Side-chain substitutions in a minibinder against VirK protein

The target is VirK protein from Pseudomonadota: MNKSRLLLLALSLPTMSWASDALPDLPAVTQSLLAGKSVSVVLDLGLCKPGSSDVEPTKTRGGLRIDAFRVTEDGTLAFADDHFSVNRDGKPINQFLRYRVHPDGTAEFSMTIFSVPDYRQIDKTLTYQCGIGKGLRFFAGG

The starting binder has 70 residues: GLTAAEREAFGQLARSASVRRQLRLLAGEDPESIDRFLRARADNFFPEPPSPEALERFRAWVREQFGPDQ

Every structure and every effect on binding described here comes from computation rather than experiment.

Round 1. If the binder is edited by changing Asp43 to Arg, it is predicted to bind less strongly. In helix 3, the aspartate forms a salt bridge with target Arg98. Arginine still lies against that residue but sets one positive charge beside another, which probably accounts for the loss.

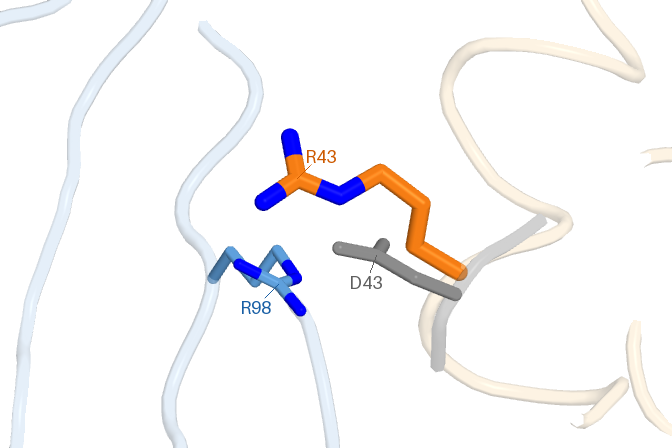
Asp43 to Arg beside target Arg98, with the old side chain in gray, the new one in orange and the target in blue. In every panel, a dashed line is a polar contact in that particular model; some don't hold up in repeat predictions, and the text doesn't count them.

Round 2. Binding is evaluated for Phe37 to Pro, which hurts it badly in the prediction. The phenylalanine in helix 3 rests against target Tyr119, whereas the variant cannot be placed reliably on the target. Proline removes the aromatic ring and may also distort the helix.

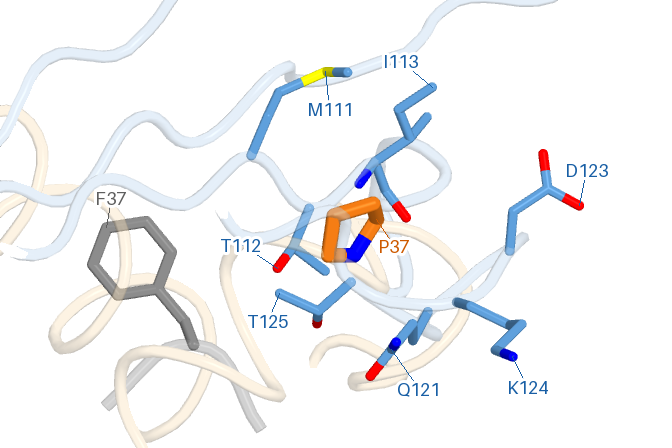
Phe37 to Pro, laid onto the earlier design's pose, with target Met111 through Ile113, Gln121 and Asp123 through Thr125.

Round 3. Given Gln12 to Leu and Asp43 to Pro, the variant is expected to fall short of the baseline, still the starting design. In helix 1, position 12 trades a hydrogen bond to the backbone of target Phe69 for packing against target Ala68. Proline touches target Arg98 but offers no salt bridge. Either lost bond could matter.

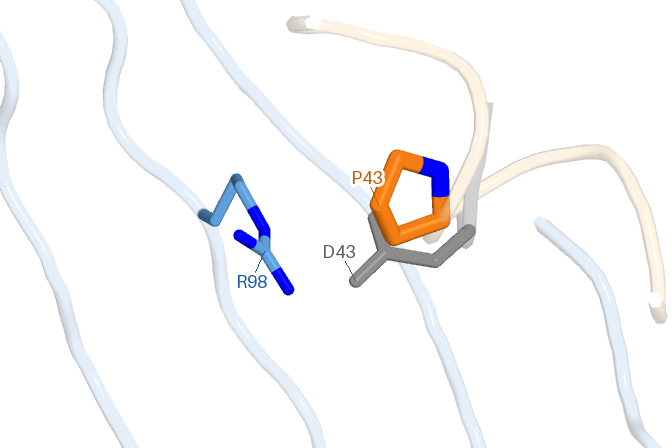
Asp43 to Pro beside target Arg98.

Round 4. Under Glu29 to Ala, predicted affinity moves upward, and this variant becomes the baseline. The loop glutamate lies against target Pro117, which alanine only grazes. In helix 2, binder Ser18 gains a hydrogen bond to the backbone of target Phe84, while binder Val19 and Gln22 engage target Asp82. The smaller side chain may let that helix settle more closely.

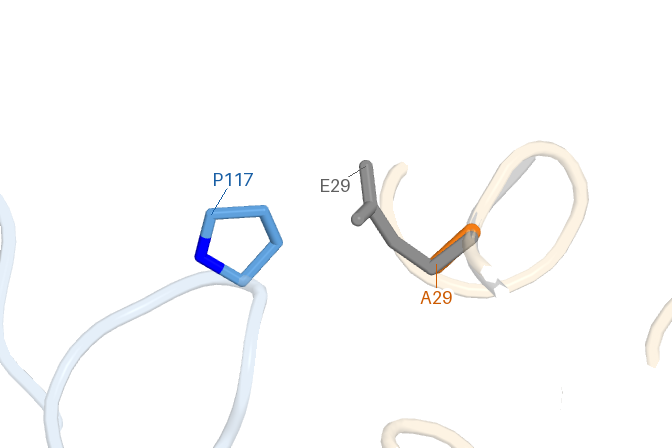
Glu29 to Ala beside target Pro117.

Round 5. With Ser18 to His, the binder is predicted to bind much less strongly. Serine forms hydrogen bonds to the backbone of target Asp82 and Phe84. Histidine scarcely meets either, and binder Val19 and Gln22 lose contacts too, suggesting that the ring is too bulky to sit against this strand.

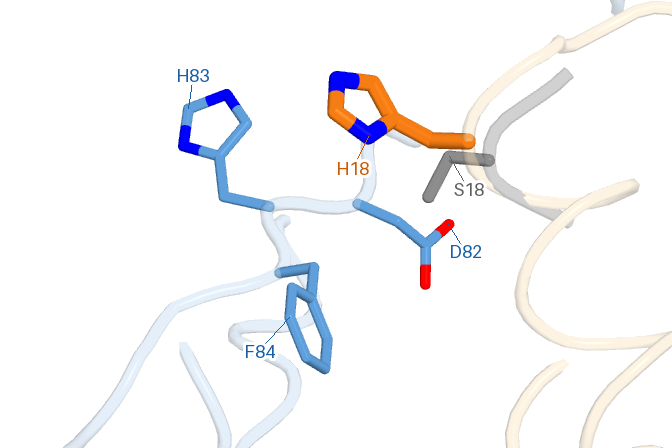
Ser18 to His with target Asp82, His83 and Phe84.

Round 6. Evaluated together, Leu26 to Ile and Phe45 to Arg greatly hurt modelled binding. Isoleucine in helix 2 keeps contact with target Tyr119 and adds target Pro117. In helix 3, the phenylalanine only brushes target Arg70, and arginine finds no stable partner. Binder Arg15 and Ser18 also lose hydrogen bonds to the target backbone, but neither substitution can be blamed alone.

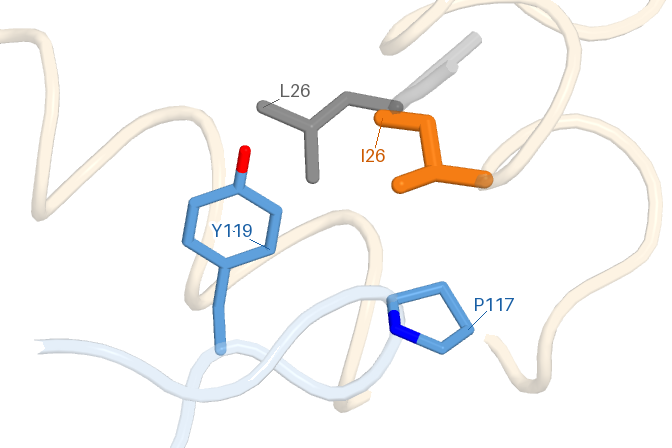
Leu26 to Ile with target Pro117 and Tyr119.

Round 7. Given Phe37 to Val, binding is expected to fall far short of the baseline. As with proline, no dependable bound arrangement emerges. Valine is short and favors helices poorly, so it may neither reach target Tyr119 as the ring does nor support helix 3.

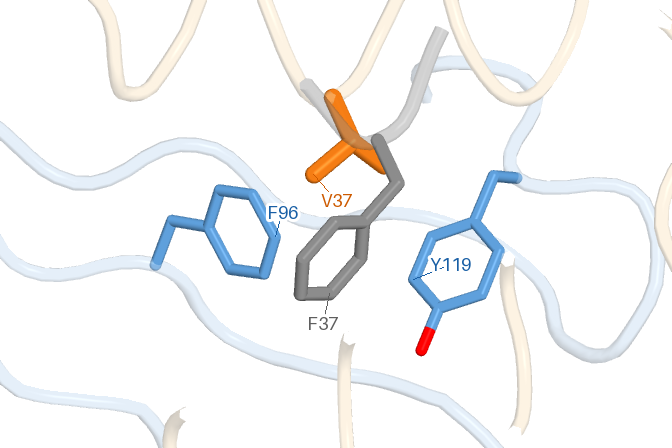
Phe37 to Val with target Phe96 and Tyr119.

Round 8. Under Asp43 to Ala, computed affinity moves downward. Alanine gives up the salt bridge to target Arg98 and hardly reaches target Arg70, Arg98 or Arg100. Since it introduces no repulsion, the result suggests that the negative charge itself is useful among these arginines.

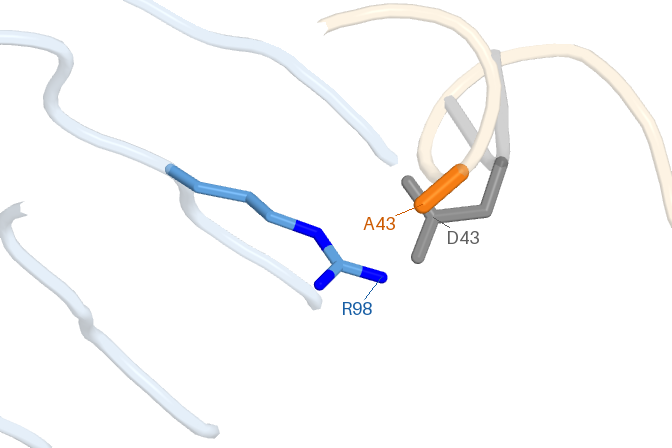
Asp43 to Ala beside target Arg98.

Round 9. If the binder receives Ser18 to Asn and Phe45 to Tyr, it is predicted to bind less strongly. Asparagine keeps the hydrogen bond to the backbone of target Asp82 but loses the one to target Phe84. Tyrosine, like phenylalanine, stays at the fringe. The contacts point toward position 18, although the pair does not isolate it.

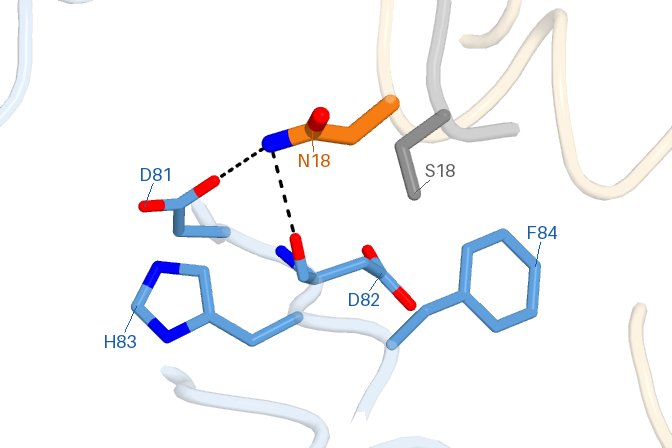
Ser18 to Asn with target Asp81, Asp82, His83 and Phe84.

Round 10. Binding is evaluated for Asn44 to Leu with Phe45 to Tyr, which helps it in the prediction, and both are carried forward. In helix 3, the asparagine's hydrogen bond to target Arg98 gives way to leucine packing against target Ala78, Phe79 and Phe96. Tyrosine only skims target Ala68 and Arg70. Covering the nonpolar strand surface is a plausible explanation, but the gain belongs to the pair.

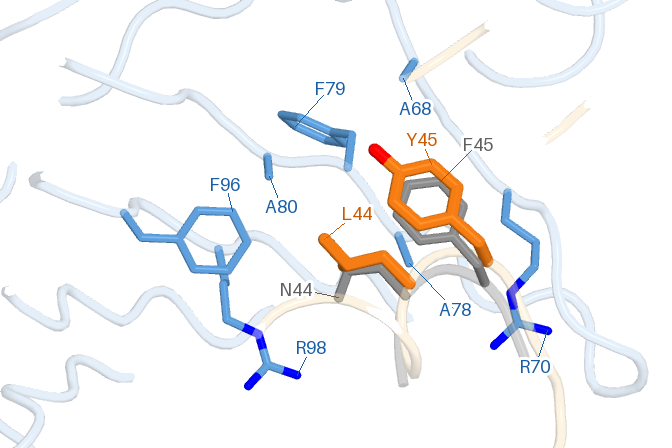
Asn44 to Leu and Phe45 to Tyr, with target residues including Ala68, Arg70, Ala78, Phe79, Phe96 and Arg98.

Round 11. Given Phe37 to Val and Asp43 to Gln, the variant is expected to bind far more weakly than the new baseline. It lacks both the ring that meets target Tyr119 and the charge that pairs with target Arg98, and its placement is uncertain. Valine alone has a similar effect in round 7, so the share due to glutamine is unknown.

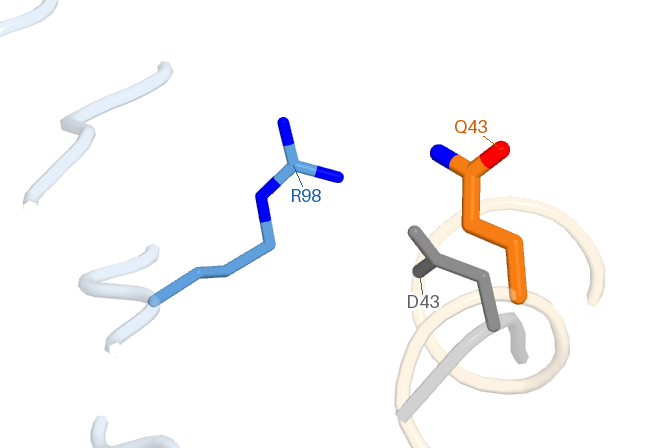
Asp43 to Gln beside target Arg98.

Round 12. Under Pro47 to Ile, predicted affinity drops sharply. Both residues make only glancing contact with target Arg70 from the loop after helix 3. Binder Phe46 gains a backbone hydrogen bond to that arginine, while binder Arg41 loses its bond to target Asn94. These contacts do not explain so large a drop; proline's rigidity may matter.

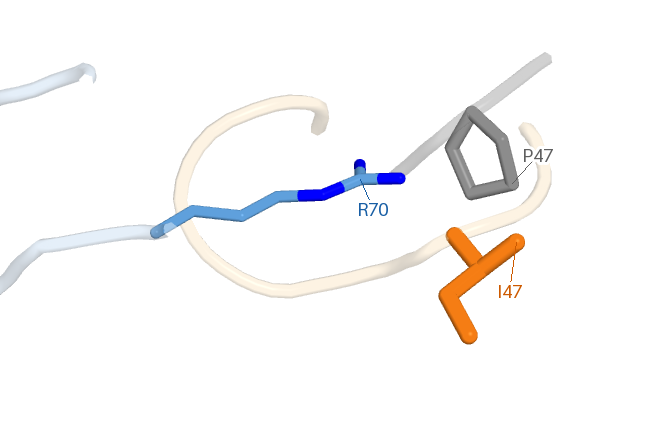
Pro47 to Ile beside target Arg70.

Round 13. With Arg41 to Glu and Asp43 to Asn, the binder is predicted to bind much less strongly. Helix 3 loses two salt bridges, from position 41 to target Asp82 and from position 43 to target Arg98. Glutamate still lies against target Phe96, and asparagine makes backbone hydrogen bonds to target Arg70 and Arg100, but these apparently cannot replace the paired charges.

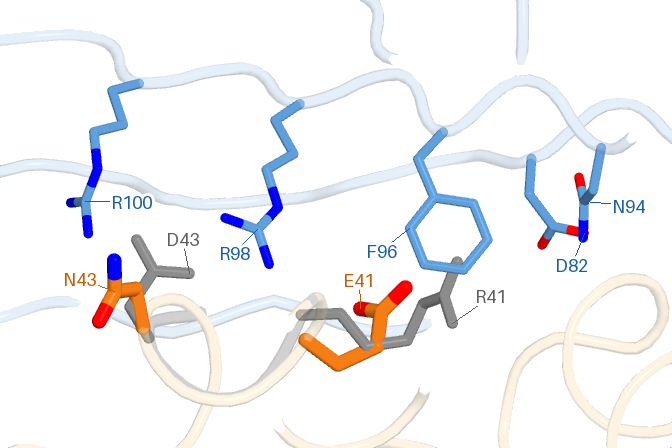
Arg41 to Glu and Asp43 to Asn, with target Asp82, Asn94, Phe96, Arg98 and Arg100.

Round 14. Binding is evaluated for Arg36 to Phe, which hurts it severely in the model. This helix 3 arginine bonds to the backbone of target Asp118 and lies along target Tyr119 and Arg120, despite the latter's like charge. The variant has no trustworthy placement, perhaps because a rigid ring without hydrogen bond donors cannot hold this target loop.

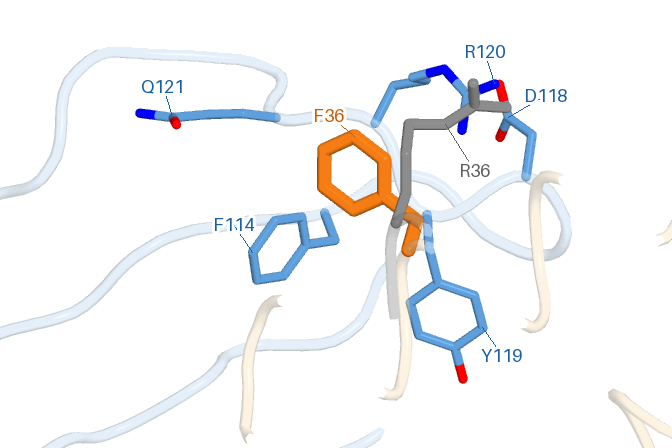
Arg36 to Phe with target Phe114 and Asp118 through Gln121.

Round 15. Given Gln22 to Val, the variant is expected to surpass the baseline in binding, and it takes that place. Glutamine in helix 2 forms hydrogen bonds to target Asp82, Asn94 and Tyr119. Valine forgoes them, nestling against target Phe84, Asn94 and Val116, and binder Leu25 now reaches that same Val116. Burying polar groups means stripping away their water, so a compact nonpolar fit may be worth more here than the hydrogen bonds.

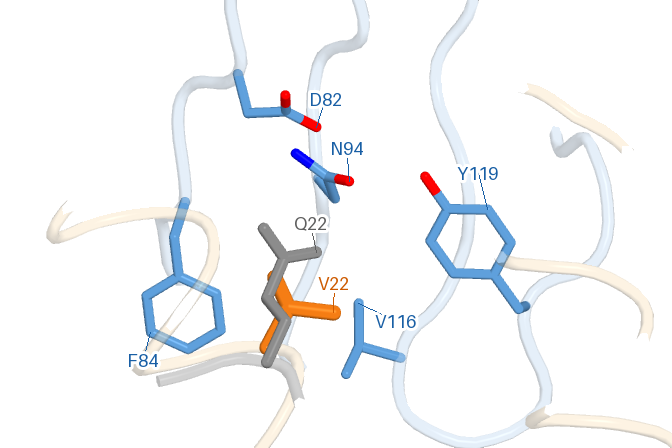
Gln22 to Val with target Asp82, Phe84, Asn94, Val116 and Tyr119.

Round 16. Under Arg36 to Phe and Leu44 to Val, modelled affinity moves far downward. Phenylalanine still meets target Tyr119 but loses the hydrogen bonds to the backbone of target Asp118 and Tyr119. Valine keeps leucine's partners and adds target Arg70, Ala80 and Arg98. Round 14 suggests that losing the arginine could suffice, leaving valine's effect unresolved.

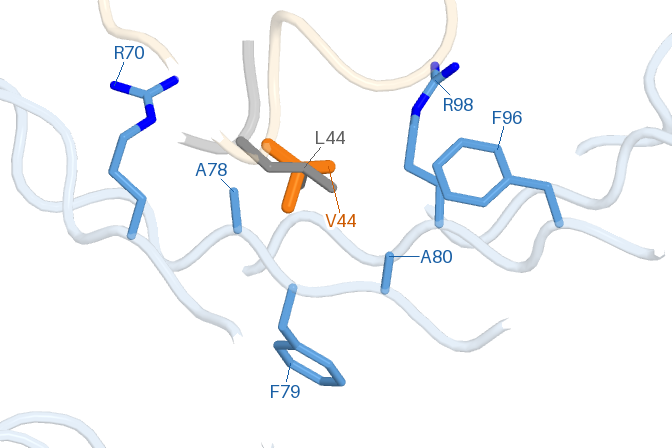
Leu44 to Val with target Arg70, Ala78 through Ala80, Phe96 and Arg98.

Round 17. If the binder receives Phe37 to Met and Leu44 to Ala, it is predicted to bind far less strongly. Methionine preserves contact with target Tyr119, while alanine hardly reaches target Ala78 and Phe79, which leucine covers. Exposing that patch, losing the aromatic ring, or both may be responsible.

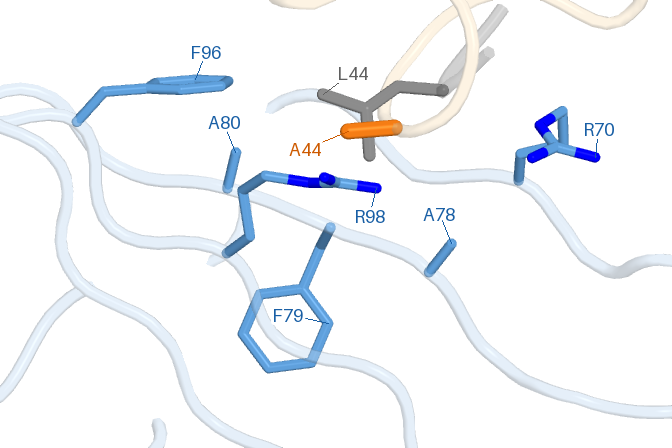
Leu44 to Ala with target Arg70, Ala78 through Ala80, Phe96 and Arg98.

Round 18. Evaluated together, Gln12 to Leu and Val22 to Gln hurt predicted binding. Position 12 draws back from target Ala68. The restored glutamine at position 22 recovers its hydrogen bonds, but it and binder Leu25 no longer rest on target Val116. This agrees with round 15, although the leucine may contribute.

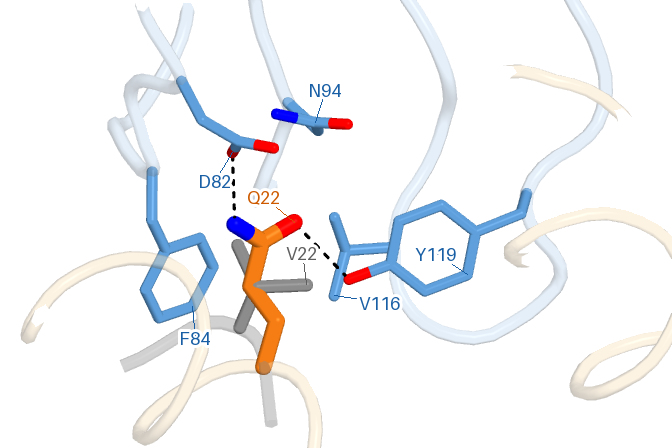
Val22 to Gln with target Asp82, Phe84, Asn94, Val116 and Tyr119.

Round 19. Given Ala29 to Ile and Leu44 to Ile, binding is expected to fall far short of the baseline. Position 29 regains packing against target Pro117, and position 44 adds target Phe96 and Arg98 to its partners. Added contacts do not explain a loss. Bulk at position 29 may be unfavorable, as round 4 suggests, or isoleucine's branching may suit helix 3 poorly.

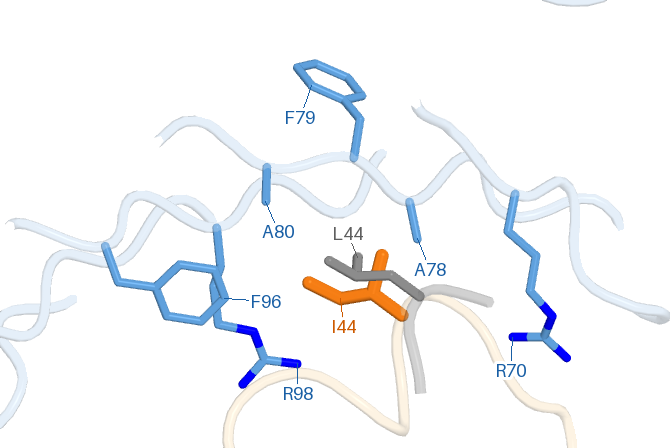
Leu44 to Ile with target Arg70, Ala78 through Ala80, Phe96 and Arg98.

The best design is that of round 15, which combines Gln22 to Val, Glu29 to Ala, Asn44 to Leu and Phe45 to Tyr. It is predicted to bind far more strongly than the starting binder, and its interface is modelled with confidence.

Its sequence is: GLTAAEREAFGQLARSASVRRVLRLLAGADPESIDRFLRARADLYFPEPPSPEALERFRAWVREQFGPDQ

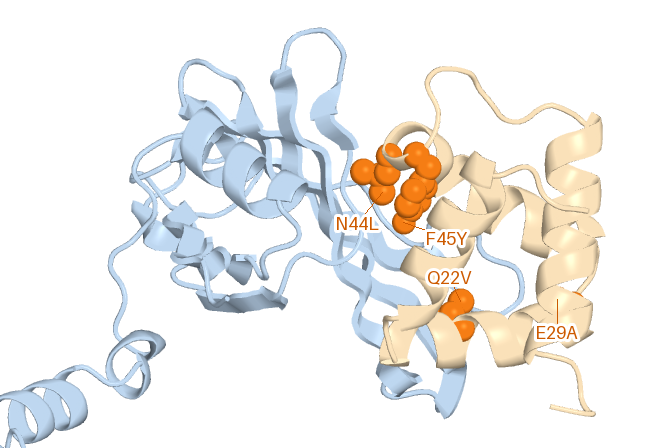
The final complex, with the target in pale blue, the binder in pale orange and the side chains that differ from the start as orange spheres.

Against VirK, the predictions favor an interface carried by helices 2 and 3 of the binder. Helix 2 does best with a small hydrogen bond donor, serine, at position 18, facing the backbone of target Asp82 and Phe84. Compact nonpolar valine suits position 22, where it joins binder Leu25 against target Phe84 and Val116. In the binder's loops, small alanine is preferred at position 29 and proline at 47.

On helix 3, the predictions favor arginine at position 36 to bond with the backbone of target Asp118 and Tyr119, and phenylalanine at 37 to lie against that tyrosine. They also favor complementary charges, with arginine at 41 for target Asp82 and aspartate at 43 for target Arg98, and leucine at 44 over target Ala78 and Phe79. The evidence for positions 41 and 44, as for tyrosine at 45, comes only from paired substitutions.

The changes to avoid are bulk at binder position 18 and probably 29, loss of the arginine at 36 or the ring at 37, and removal or reversal of the salt-bridging charges. Extra contacts or hydrogen bonds do not by themselves raise predicted affinity for this target.